# Substitutions in a nanobody directed at ribonuclease P protein

The target was the ribonuclease P protein component from Nitrospirota.

Target sequence: MVEGLLKTEEPKGESGFRPPKVTLKRLTRPEIRNVFEKGRKVLSSAFVLFFIESRASTPPSYSIQVKKKLGTAAERNRTKRIFREALQRHKLLLKGYQLILIPRSDSKGIGLNDAVDQVMKIFLGMQRKK

Starting nanobody, numbered sequentially: QVQLQESGGGLVQAGGSLRLSCAASGTIYSNYIDGWYRQAPGKQREWVAGIDSDGDTEYADFVKGRFTISRDNAKNTVFLQMNSLKPEDTAVYYCNRPDKRRVGVNAPWGKGTQVTVSS

Binding was never measured; all structures and outcomes below are computational predictions.

## D to G at position 56, R to L at 102, G to E at 104

In the starting design, the first baseline, D56 formed a salt bridge with target K95, R102 grazed target R40, and G104 hydrogen-bonded backbone to backbone with target I122. With these substitutions, binding would probably be severely compromised. No reliable pose emerged, leaving the cause uncertain.

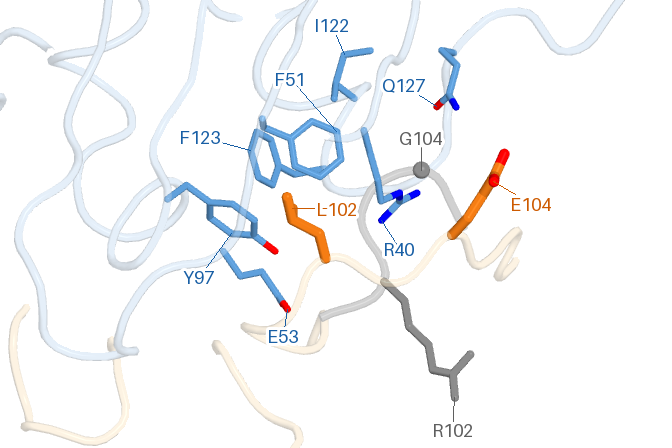
R to L at 102 and G to E at 104, overlaid near target R40 and I122, with old side chains gray, new ones orange and target residues blue. The close-ups each come from a single predicted structure, whose polar contacts are dashed; the text follows the consensus of the predictions, so the two can differ.

## D to E at position 52, V to I at 105, N to V at 106

Binder D52 paired with target K95, while V105 and N106 brushed target G125. This mutant was expected to bind far more weakly than the baseline. It could not be placed confidently; the longer acid may have suited K95 poorly, but was not tested alone.

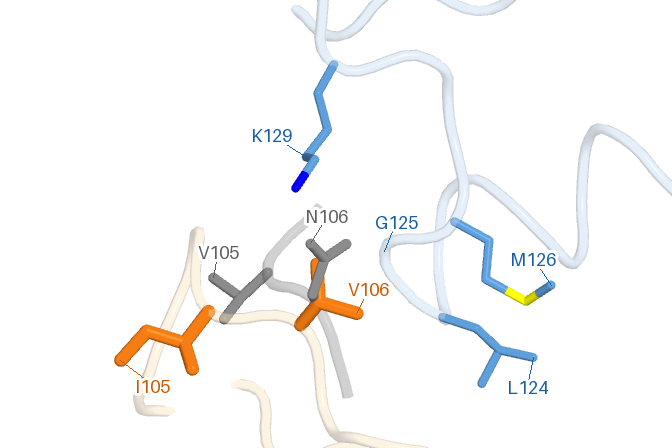
V to I at 105 and N to V at 106, overlaid near target G125 and M126.

## E to F at position 58, P to Y at 98, R to F at 101

Binder E58 bound target K91 by charge and the K91–L92 backbone by hydrogen bonds. P98 rested on target L93 and L124, and R101 made only glancing contacts. The mutant's predicted grip was much looser, with no dependable pose. Phenylalanine cannot make glutamate's polar bonds, which may have contributed.

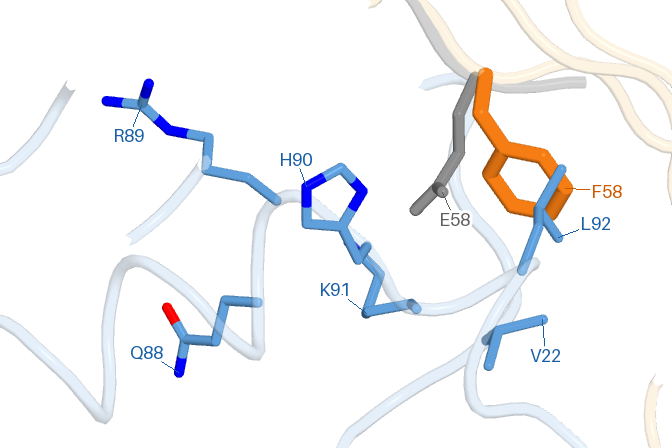
E to F at 58, overlaid near target K91 and L92.

## K to Y at position 100, R to L at 101, G to N at 104

Binder K100 hydrogen-bonded to the backbone of target L92 and K95 and lay against Y97. R101 skimmed target Y97, and G104 bonded to target I122. The mutant was predicted to stick far less well. Its placement was unresolved, so no single substitution could be blamed.

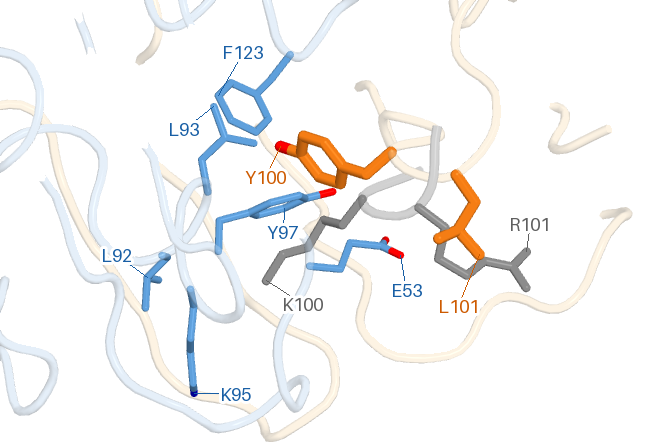
K to Y at 100 and R to L at 101, overlaid near target K95 and Y97.

## I to Y at position 33, V to F at 103

Binder I33 in CDR1 sat on target L92 and L93, and V103 in CDR3 on target F51, Y97 and F123. With both replaced, binding would probably be greatly improved, and this mutant became the baseline.

The pose shifted. Both rings kept their predecessors' partners, and F103 added target L93, although the binder lost its D56–K95 and E58–K91 salt bridges. Larger aromatic side chains plausibly filled these hydrophobic patches better, but their shares were not separable.

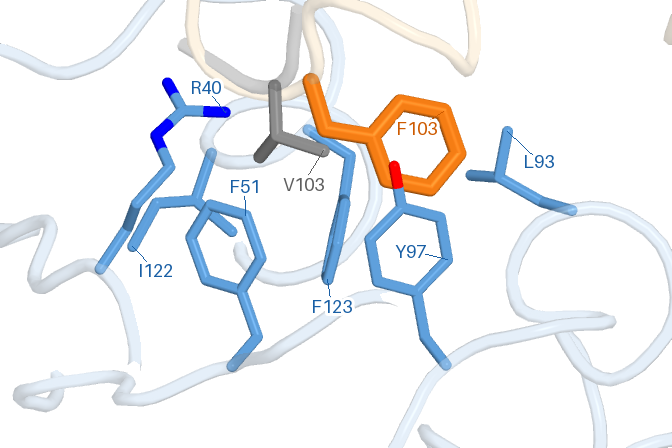
V to F at 103, beside target F51, L93, Y97 and F123.

## D to S at position 56, R to L at 102, F to Y at 103

Binder D56 now lay against target L92, R102 grazed target R40, and F103 occupied the aromatic patch. Much weaker binding than the baseline was predicted, without a trustworthy pose. Burying a hydroxyl at 103 may have been costly, though the other substitutions could equally be responsible.

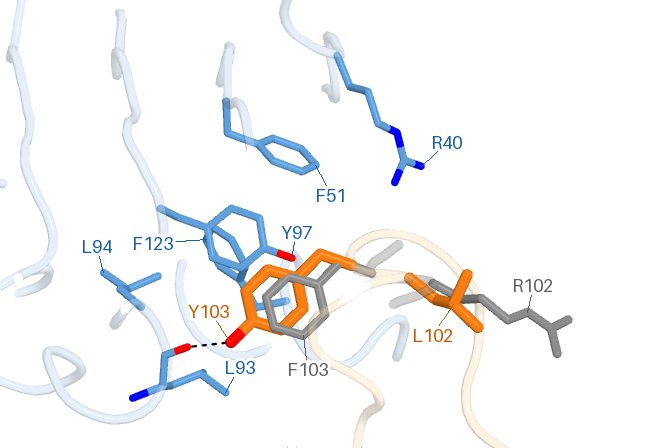
F to Y at 103 and R to L at 102, near target R40, F51 and F123.

## Y to I at position 33, D to S at 54

Binder Y33 covered target L92 and L93, and D54 paired with target K95. The modelled grip was looser than before. I33 touched the same leucines and the earlier salt bridges returned, but S54 scarcely reached K95. The smaller side chain at 33, the lost charge at 54, or both could explain the decline.

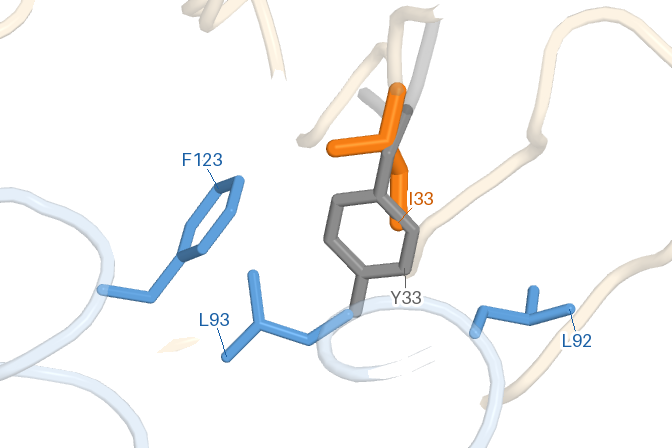
Y to I at 33, beside target L92 and L93.

## S to T at position 30, T to G at 57, N to R at 106

Binder S30 had no stable contact, T57 brushed target L92, and N106 brushed target L124 and G125. This mutant was predicted to stick better and became the baseline.

R106 lay along target L124 and hydrogen-bonded to its backbone, while Y33 gained target M120 and F103 gained target V42. Arginine's reach was the likeliest explanation, since T30 and G57 added no contacts, but it was not isolated.

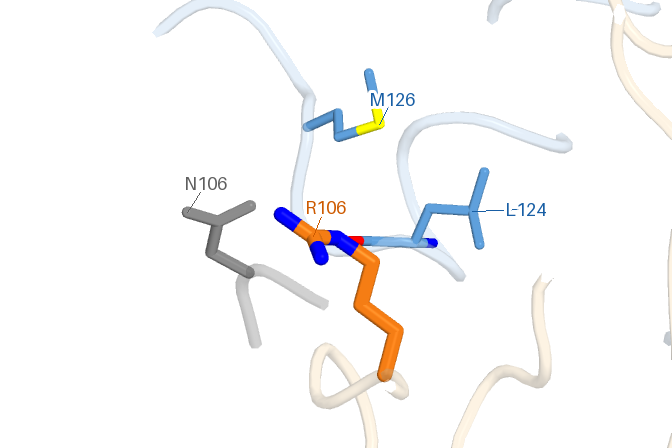
N to R at 106, beside target L124 and M126.

## Y to E at position 59

Binder Y59 in CDR2 made no lasting target contact. With glutamate there, binding would probably be badly compromised. E59 formed a salt bridge with target R18, but the pose moved, separating Y33 from target M120 and binder W47 from target H90 and V116. The new ion pair apparently did not repay the lost packing.

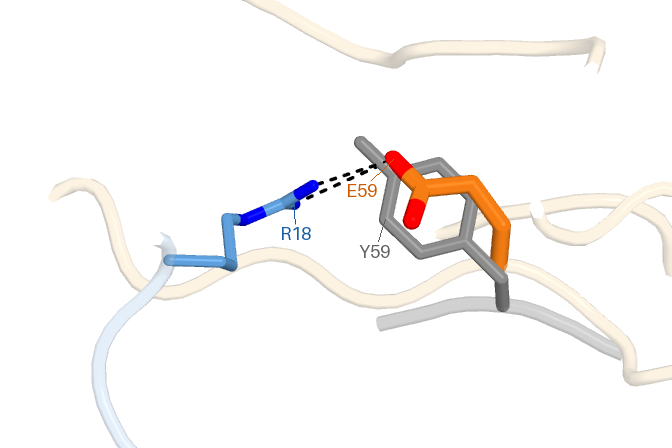
Y to E at 59, beside target R18.

## N to F at position 31, Y to L at 33, D to R at 56

Binder N31 touched target A56, Y33 touched target L92, L93 and M120, and D56 touched target L92. The mutant was expected to bind far more weakly, and no credible pose was found. Losing the ring at 33 or placing a positive charge near target K95 may have mattered.

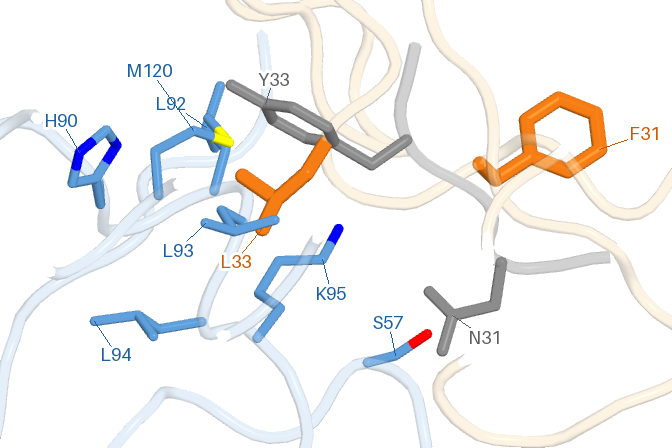
N to F at 31 and Y to L at 33, overlaid near target L92, L93 and M120.

## D to E at position 56, E to D at 58

Both binder acids contacted target L92, and E58 hydrogen-bonded to the target's K91–L93 backbone. The predicted grip was far looser. In a shifted pose, E56 still touched L92, whereas D58 paired with target K91 but lost the backbone bonds. Aspartate was presumably too short to make them.

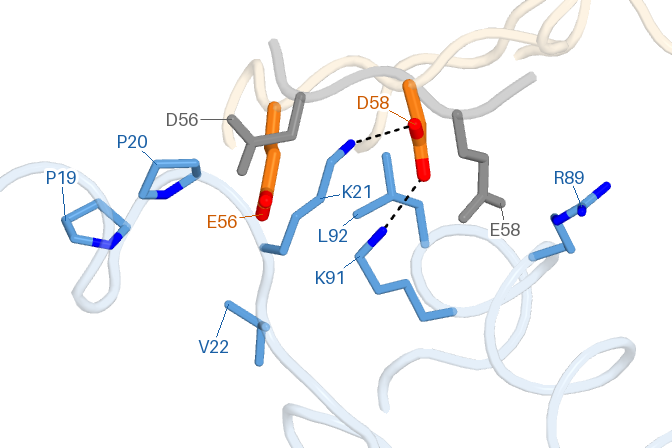
D to E at 56 and E to D at 58, near target K91 and L92.

## Y to R at position 59, G to T at 104

Binder Y59 had no steady partner, and G104 skirted target I122 to G125. The mutant was predicted to stick much worse. R59 found no partner, T104 only grazed target V42 and M126, and the displaced binder lost its Y33–M120 and R106–L124 contacts. Tyrosine may support the binder's own structure, or the loop may need glycine's flexibility.

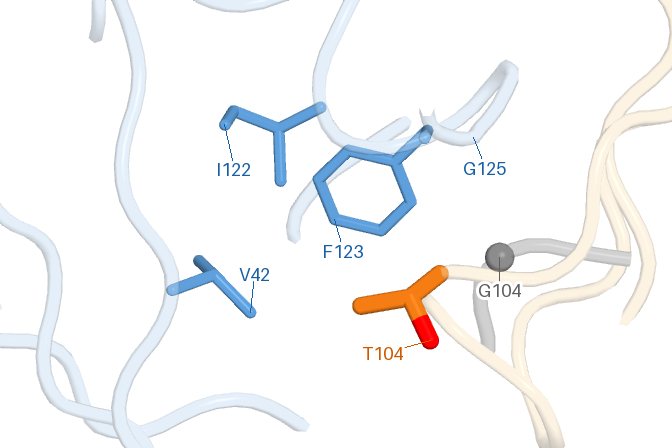
G to T at 104, near target V42, I122 and G125.

## F to P at position 103, G to P at 104

Binder F103 contacted target V42, F51, Y97, I122 and F123, with G104 lightly engaged alongside. With two prolines, binding would probably be compromised. P103 retained F51 and F123 and made a backbone bond to target R40, while P104 met V42. However, the pose shifted and R106 left target L124, suggesting that the stiffer loop fitted less well.

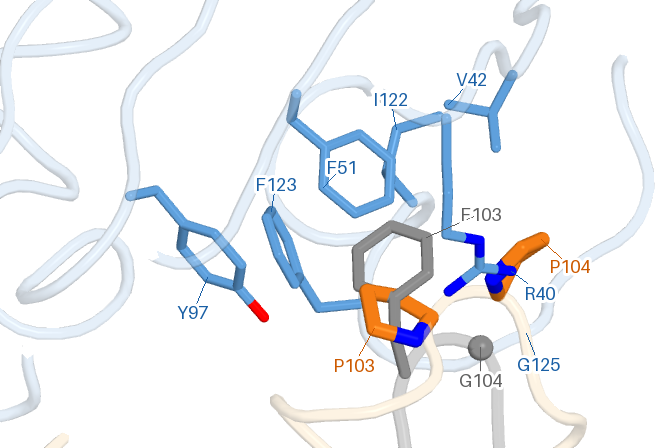
F to P at 103 and G to P at 104, near target V42, F51 and F123.

## N to A at position 31

Binder N31 in CDR1 rested against target A56. The alanine mutant was expected to bind more strongly and became the baseline. A31 had no steady contact; binder K100 took over A56 while losing backbone hydrogen bonds with target L93 and Y97. These contacts did not clearly explain the gain.

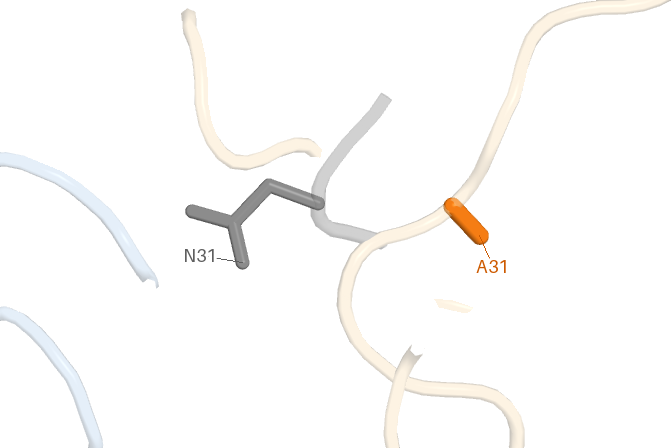
N to A at 31, with no target residue close enough to draw.

## E to Q at position 58, F to M at 103

Binder E58 held the target's K91–L93 backbone and touched H90, while F103 filled the aromatic patch. The modelled grip was much looser. Q58 lost L93 and H90; M103 exchanged target V42 for L49 and kept the other partners. A neutral amide may accept hydrogen bonds less effectively, and methionine may fit less snugly than a ring.

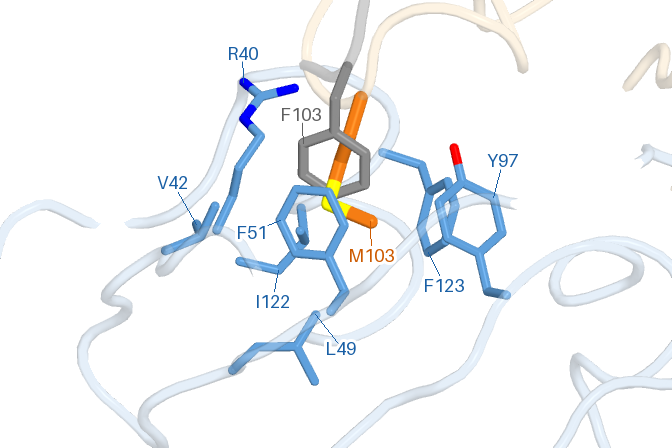
F to M at 103, among target L49, F51, Y97 and F123.

## Y to M at position 33, D to N at 52, R to F at 97

Binder Y33 contacted target L92, L93 and M120, D52 paired with target K95, and R97 brushed target L124. The mutant was predicted to stick far less well and had no reliable pose. Removing the ring or the acid was a plausible cause.

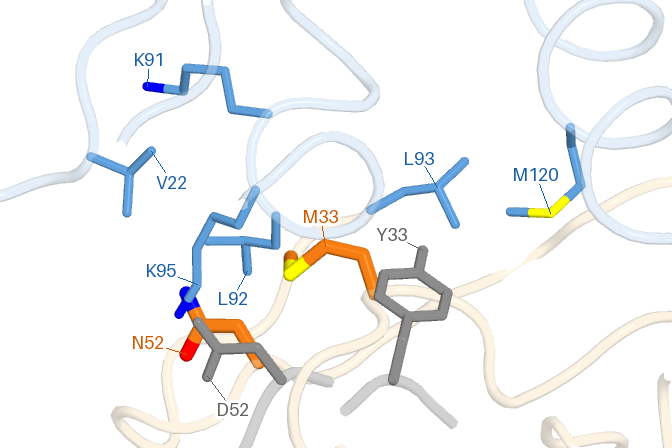
Y to M at 33 and D to N at 52, overlaid near target L92, K95 and M120.

## The final design and the target's preferences

The best design, predicted to bind far better than the starting nanobody, carried T30, A31, Y33, G57, F103 and R106.

Final sequence: QVQLQESGGGLVQAGGSLRLSCAASGTIYTAYYDGWYRQAPGKQREWVAGIDSDGDGEYADFVKGRFTISRDNAKNTVFLQMNSLKPEDTAVYYCNRPDKRRFGVRAPWGKGTQVTVSS

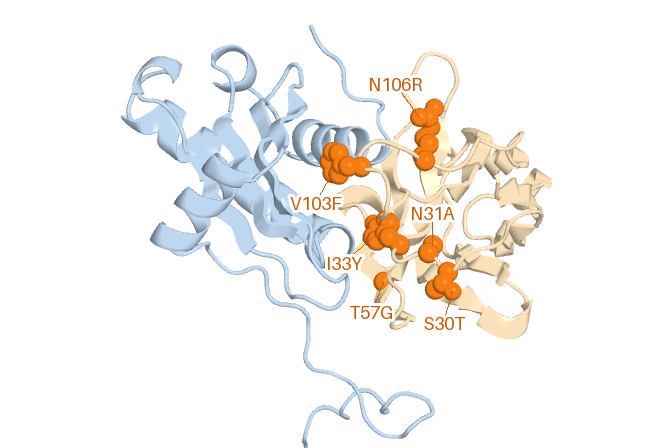
The final complex, with the target pale blue, the binder pale orange and substituted side chains as orange spheres.

The predictions favored aromatic side chains on two hydrophobic patches: binder Y33 on target L92, L93 and M120, and binder F103 on target V42, F51, Y97, I122 and F123. Binder Y37, W47, P98 and W109 extended the packing along the target's V116–M126 stretch.

Around this core, they favored acids at binder 52 and 54 for target K95, glutamate at 58 for the K91–L93 backbone, and a long arginine at 106 for L124. Alanine was preferred to asparagine at 31.

They disfavored charged residues at 59, non-aromatic residues at 33 or 103, and replacing G104, although most of this evidence came from combined substitutions. New salt bridges did not help when packing or backbone hydrogen bonds were lost with them.